Target, a predicted transcriptional regulator of sulfate adenylyltransferase from the bacterial Rrf2 family: MQVNAKVDYALRALVELANAGPGPVKAEAISRAQGIPLKFLENIMLELRHAGLVISQRGQVGGYRLGREPNEITLADIIRVVDGPLANVRGLSPERLEYTGPATALRDVWIALRANMRAVLEAVTLEDLRDGVLPPQVLALTQAPDAWSRR

Starting minibinder: DEERYARELWDLFNFADELGIEYARRFGNDEMPEAVLHAADEISDALLSGSMSDDELVEEFLALLRENGVQFSEEEERIIRDRLRDFLRRRR

A model of the two together, with the target as the first chain:
């Protein structure tokens, strides 16, 4: 699985909003801070606004701010908004997959993968990222012997 | 209209993201994914307005990649050209 640019940029933009506090932030400032192409960022912000994750303010001093508290927004929430359900296989949720013969166990593998993805992505909030402090169970995964090995 | 503009911008964005990932994997260039997205953003107005021909867009895109420090061989350049031309042809 690869995290695409839309997901990556959406996460970066939201962390910038969480870090800025309650005041609005212009898309141009987010673009400069995170190196996100401005037009693509504005398209992403539109989707986040439709989902209620950001609020836009009009006027010359307007911009964007978070639509919910940083501790109420998980990484999983953001991914679901911009990329859809976690761990879908060719558009289907894992429990709806039908395999035959020797391949029957694959459905359970995908269910297990989704469970582990949720365990990480639902545990981390924008507040955690803003503060630079991950939940202990997530941090522990980064400390496993092979966690940093490229394969 | 505004819906069409946003959709075409997403099509370009997705093309660029996929191209950058494929190129990085194929040729081992980790700087390519960001450079391609920025190049796509810079040509987007000309592409969506129709102010440049397909050939002009391809040359501008390659020039922007070079300006962002991407180095590529003649073979790599040919692949990028073919992929962008195919994208531009399909959207017409």

Every structure and binding outcome here is computed; none comes from a measurement.

## Mutant 1: D17I

In the starting design, our first template, D17 on helix 1 rests against target A5 and hydrogen-bonds to its backbone. Can isoleucine take its place?

Prediction: Predicted binding is greatly reduced. The mutant finds no reliable placement on the target, possibly because a hydrocarbon side chain cannot supply that hydrogen bond.

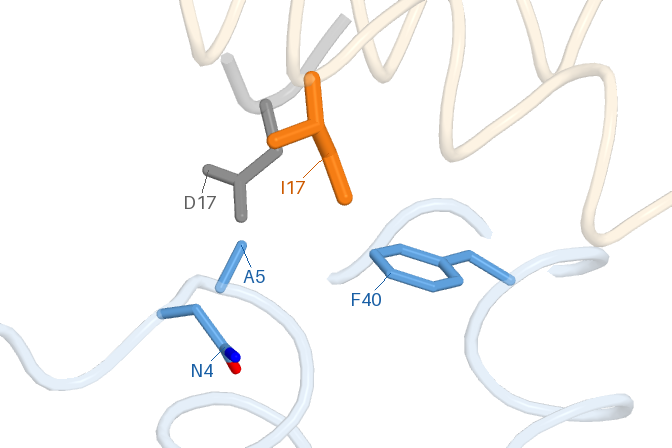
D17I near target N4, A5 and F40, with the old side chain gray, the new one orange and target residues blue. Each close-up shows one of several predicted models, with close polar atoms joined by dashes; the discussion ignores those that don't recur across predictions.

## Mutant 2: D17V

What if the smaller valine replaces D17 against target A5?

Prediction: This mutant is expected to be a far weaker binder. V17 only grazes A5, and binder E34 loses its links to target Y9 and R12. Both edits at this position suggest that the aspartate's hydrogen bond anchors the binder.

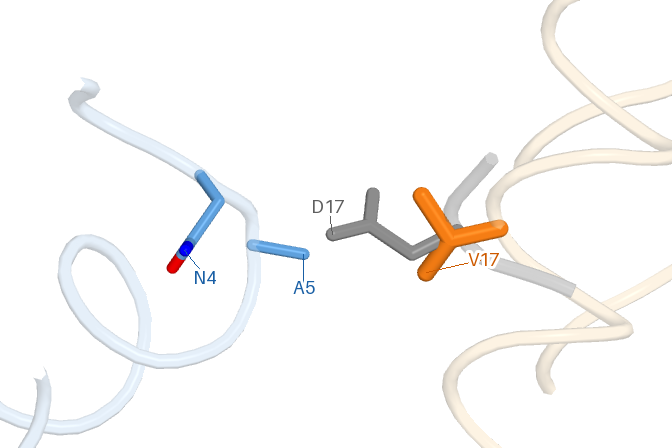
D17V beside target N4 and A5.

## Mutant 3: D41S

On helix 2, D41 lies against target P37, K39 and F40 and hydrogen-bonds to the K39 backbone. What does serine do here?

Prediction: Predicted binding is essentially unchanged, and the template stays. S41 touches P37 and F40 without the hydrogen bond, so that bond seems dispensable.

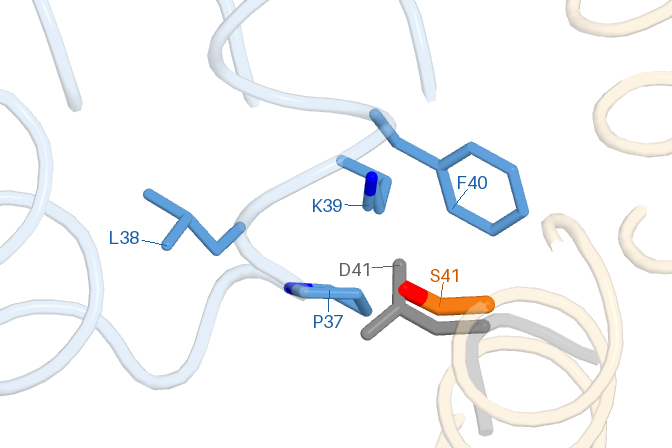
D41S with target P37, L38, K39 and F40.

## Mutant 4: F13V

F13 on helix 1 nestles among target A5, K6, Y9 and F40. How does valine compare?

Prediction: The edit is predicted to diminish binding. V13 reaches only F40, and binder A6 loses its hydrogen bond to target N43. Valine is probably too short to fill the ring's space.

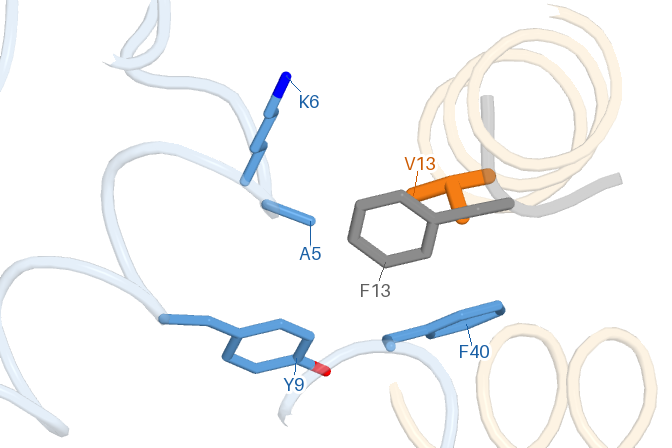
F13V among target A5, K6, Y9 and F40.

## Mutant 5: H38W

H38 on helix 2 meets a target loop, touching P37 and hydrogen-bonding to the G35 backbone. Does a larger ring matter?

Prediction: Expected binding stays about level, so H38 remains. W38 lies along target G35, I36 and P37, where broader contact may offset the lost hydrogen bond.

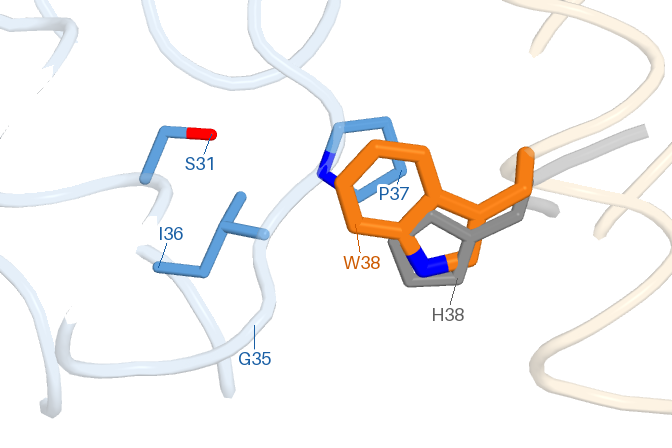
H38W near target G35, I36 and P37.

## Mutant 6: E34F

E34 on helix 2 forms a salt bridge with target R12 and a hydrogen bond with Y9, but sits near the target's negatively charged D8. How does uncharged phenylalanine fare?

Prediction: The mutant is predicted to bind more weakly. F34 finds no lasting partner, and losing the polar links likely costs more than relieving the repulsion saves.

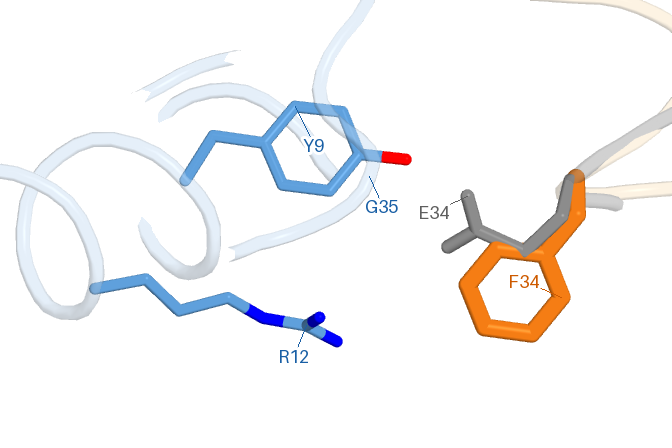
E34F with target Y9, R12 and G35.

## Mutant 7: A6Y

A6 on helix 1 hydrogen-bonds through its backbone to target N43. What happens with a bulky tyrosine here?

Prediction: Modelled binding is about the same, and the edit is not kept. Y6 leans on target N43 and L46 while the backbone bond disappears, apparently an even trade.

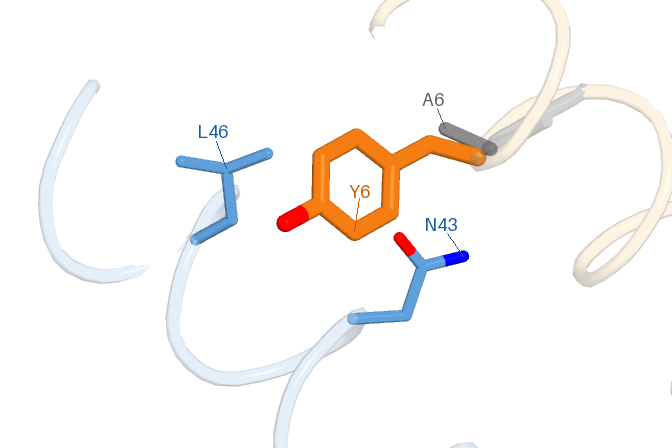
A6Y beside target N43 and L46.

## Mutant 8: W10D

W10 on helix 1 covers target K6, N43 and I44. What if it becomes a small, charged aspartate?

Prediction: Predicted binding is improved, and this mutant becomes the template. D10 forms a salt bridge with target K6, which may outweigh both the lost ring contacts and the nearby negative charge of target E47.

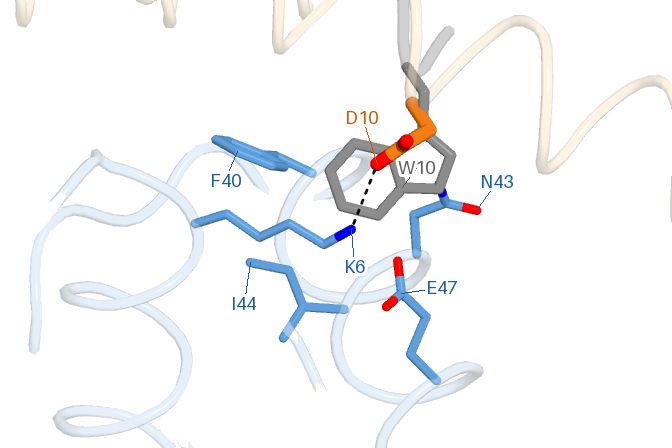
W10D among target K6, N43, I44 and E47.

## Mutant 9: I21T

I21 on helix 1 just brushes target Q2. Does polar threonine make a difference?

Prediction: The edit is predicted to boost binding and joins the template. T21 has no persistent target contact, so any effect is probably indirect: binder L9 now meets target K39 and F40, and binder L12 also reaches F40.

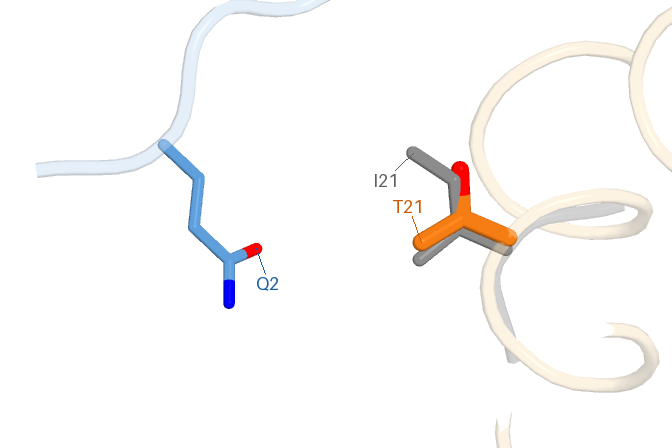
I21T near target Q2.

## Mutant 10: D41I

The template's D41 touches target P37, K39 and F40, hydrogen-bonding to the backbone of the last two. Does isoleucine suit this spot?

Prediction: A much weaker binder is expected. I41 retains only P37, and binder L9 and L12 lose hold of target F40. Since serine gave up backbone bonding harmlessly, branched, nonpolar bulk is the likelier problem.

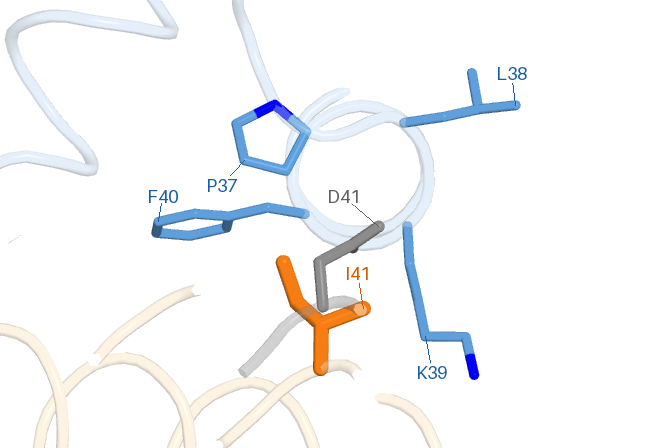
D41I with target P37, L38, K39 and F40.

## Mutant 11: D10W+Y23L+D41A

D10 pairs with target K6, Y23 on helix 1 has no regular target partner, and D41 meets target P37, K39 and F40. What comes of restoring W10 alongside leucine at 23 and alanine at 41?

Prediction: The combination is predicted to bind more tightly and becomes the template. W10 again covers target K6, N43 and I44, L23 makes no lasting target contact, and A41 fits against P37 and F40. Alanine may suit that close approach, but no single edit can be credited, particularly as aspartate earlier outperformed tryptophan at 10.

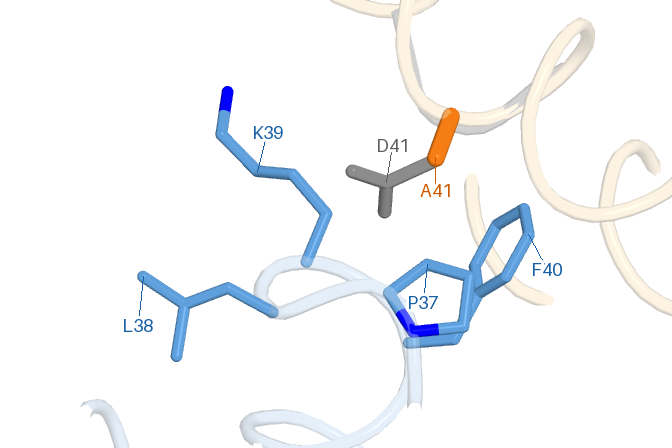
D41A with target P37, L38, K39 and F40.

## Mutant 12: F13Y

F13 now contacts target A5, K6, Y9, F40 and I44. What does adding a hydroxyl do?

Prediction: Predicted binding is sharply reduced. Y13 loses I44 but keeps its other neighbors and hydrogen-bonds to the A5 and K6 backbone. These contacts do not explain the drop, though burying a hydroxyl in a snug site may be costly.

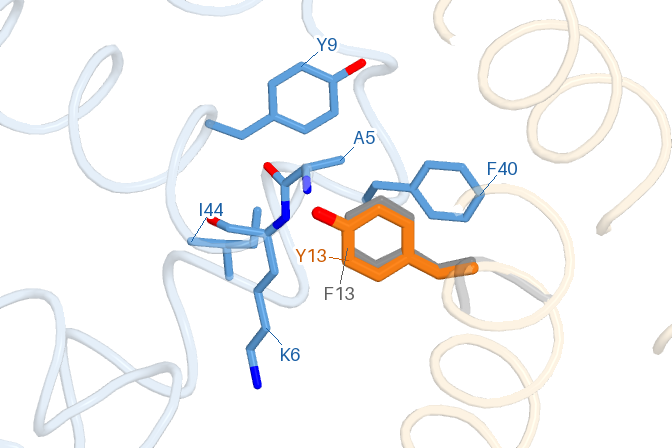
F13Y among target A5, K6, Y9, F40 and I44.

## Mutant 13: L9D

L9 on helix 1 now rests on target N43. Can aspartate serve beside this polar neighbor?

Prediction: This mutant is expected to be a weaker binder. D9 only skims target F40 and N43, and binder A6 loses its backbone bond to N43. Leucine's nonpolar bulk may help seat this end of the helix.

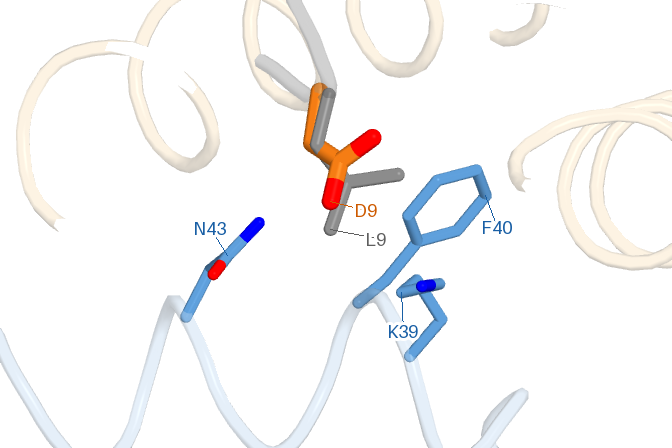
L9D near target K39, F40 and N43.

## Mutant 14: W10A+F13Y+A16F

On helix 1, W10 covers target K6, N43 and I44, F13 fills the site between target A5 and F40, and A16 has no steady partner. What if the aromatic rings are redistributed?

Prediction: Together the edits are predicted to diminish binding. A10 hardly reaches N43, Y13 shifts to target K6, F40, N43 and I44, and F16 gains no lasting contact. The drop is milder than with F13Y alone, perhaps because removing tryptophan gives tyrosine room, but these effects cannot be separated.

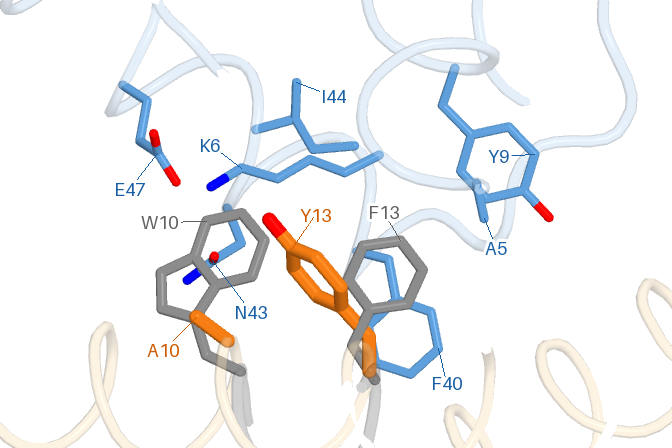
F13Y and W10A amid target K6, Y9, F40, N43 and I44.

## Mutant 15: A6S

A6 holds target N43 through a backbone hydrogen bond. Does serine's hydroxyl change anything?

Prediction: Predicted binding is effectively unchanged, so the template keeps alanine. S6 adds a side-chain hydrogen bond to N43, which may merely replace bonds to water.

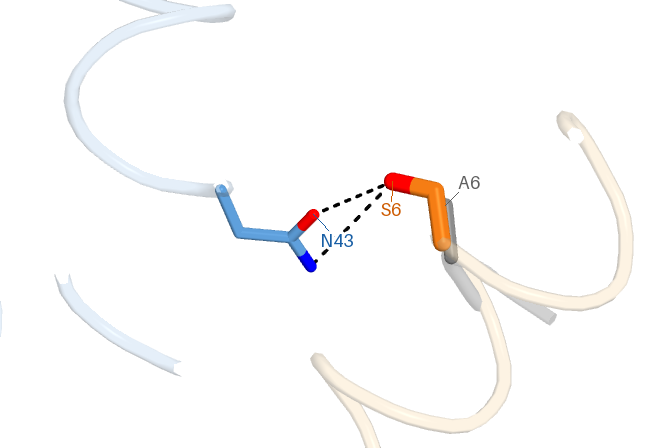
A6S beside target N43.

## Mutant 16: F13Y+L37I+A41Y

Binder F13, L37 and A41 all touch target F40. F13 and helix 2's L37 also share target Y9, while A41 meets target P37. How does editing all three play out?

Prediction: The mutant is predicted to bind far more weakly, with no dependable bound structure to inspect. F13Y alone was damaging, and tyrosine at 41 may add crowding. The role of L37I is unknown.

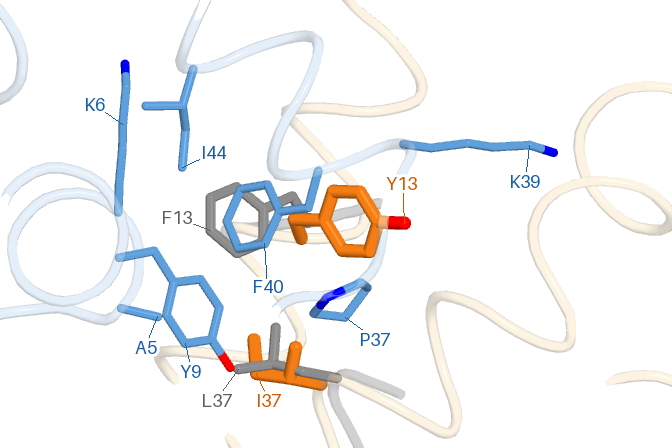
F13Y and L37I near target Y9, P37 and F40.

## What this target wants

The best design is mutant 11, which differs from the start by I21T+Y23L+D41A. Its interface is confidently modelled, and it is predicted to bind far more tightly than the start.

Final sequence: DEERYARELWDLFNFADELGTELARRFGNDEMPEAVLHAAAEISDALLSGSMSDDELVEEFLALLRENGVQFSEEEERIIRDRLRDFLRRRR

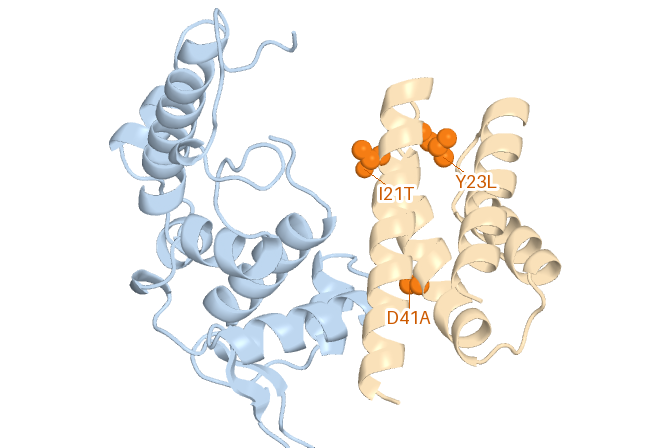
The final complex, with the target pale blue, the binder pale orange and side chains that differ from the start as orange spheres.

The predictions favor a nonpolar center around target Y9 and F40, with phenylalanine at binder position 13, surrounded by binder L12, L37 and A40. Position 41 does best with a compact side chain: aspartate, serine or, in the best combination, alanine. Leucine suits position 9, while position 10 can offer target K6 either a tryptophan surface or an aspartate charge.

Around that center, they favor binder D17 bonding to the target A5 backbone, binder E34 engaging target Y9 and R12, and threonine over isoleucine at 21. Binder D45 pairs with target K39, though it was never varied. Positions 6 and 38 tolerate the edits tried without a predicted gain.

The changes to avoid, as modelled, are nonpolar replacements at 17 or 34, valine or tyrosine at 13, aspartate at 9, and bulky side chains at 41.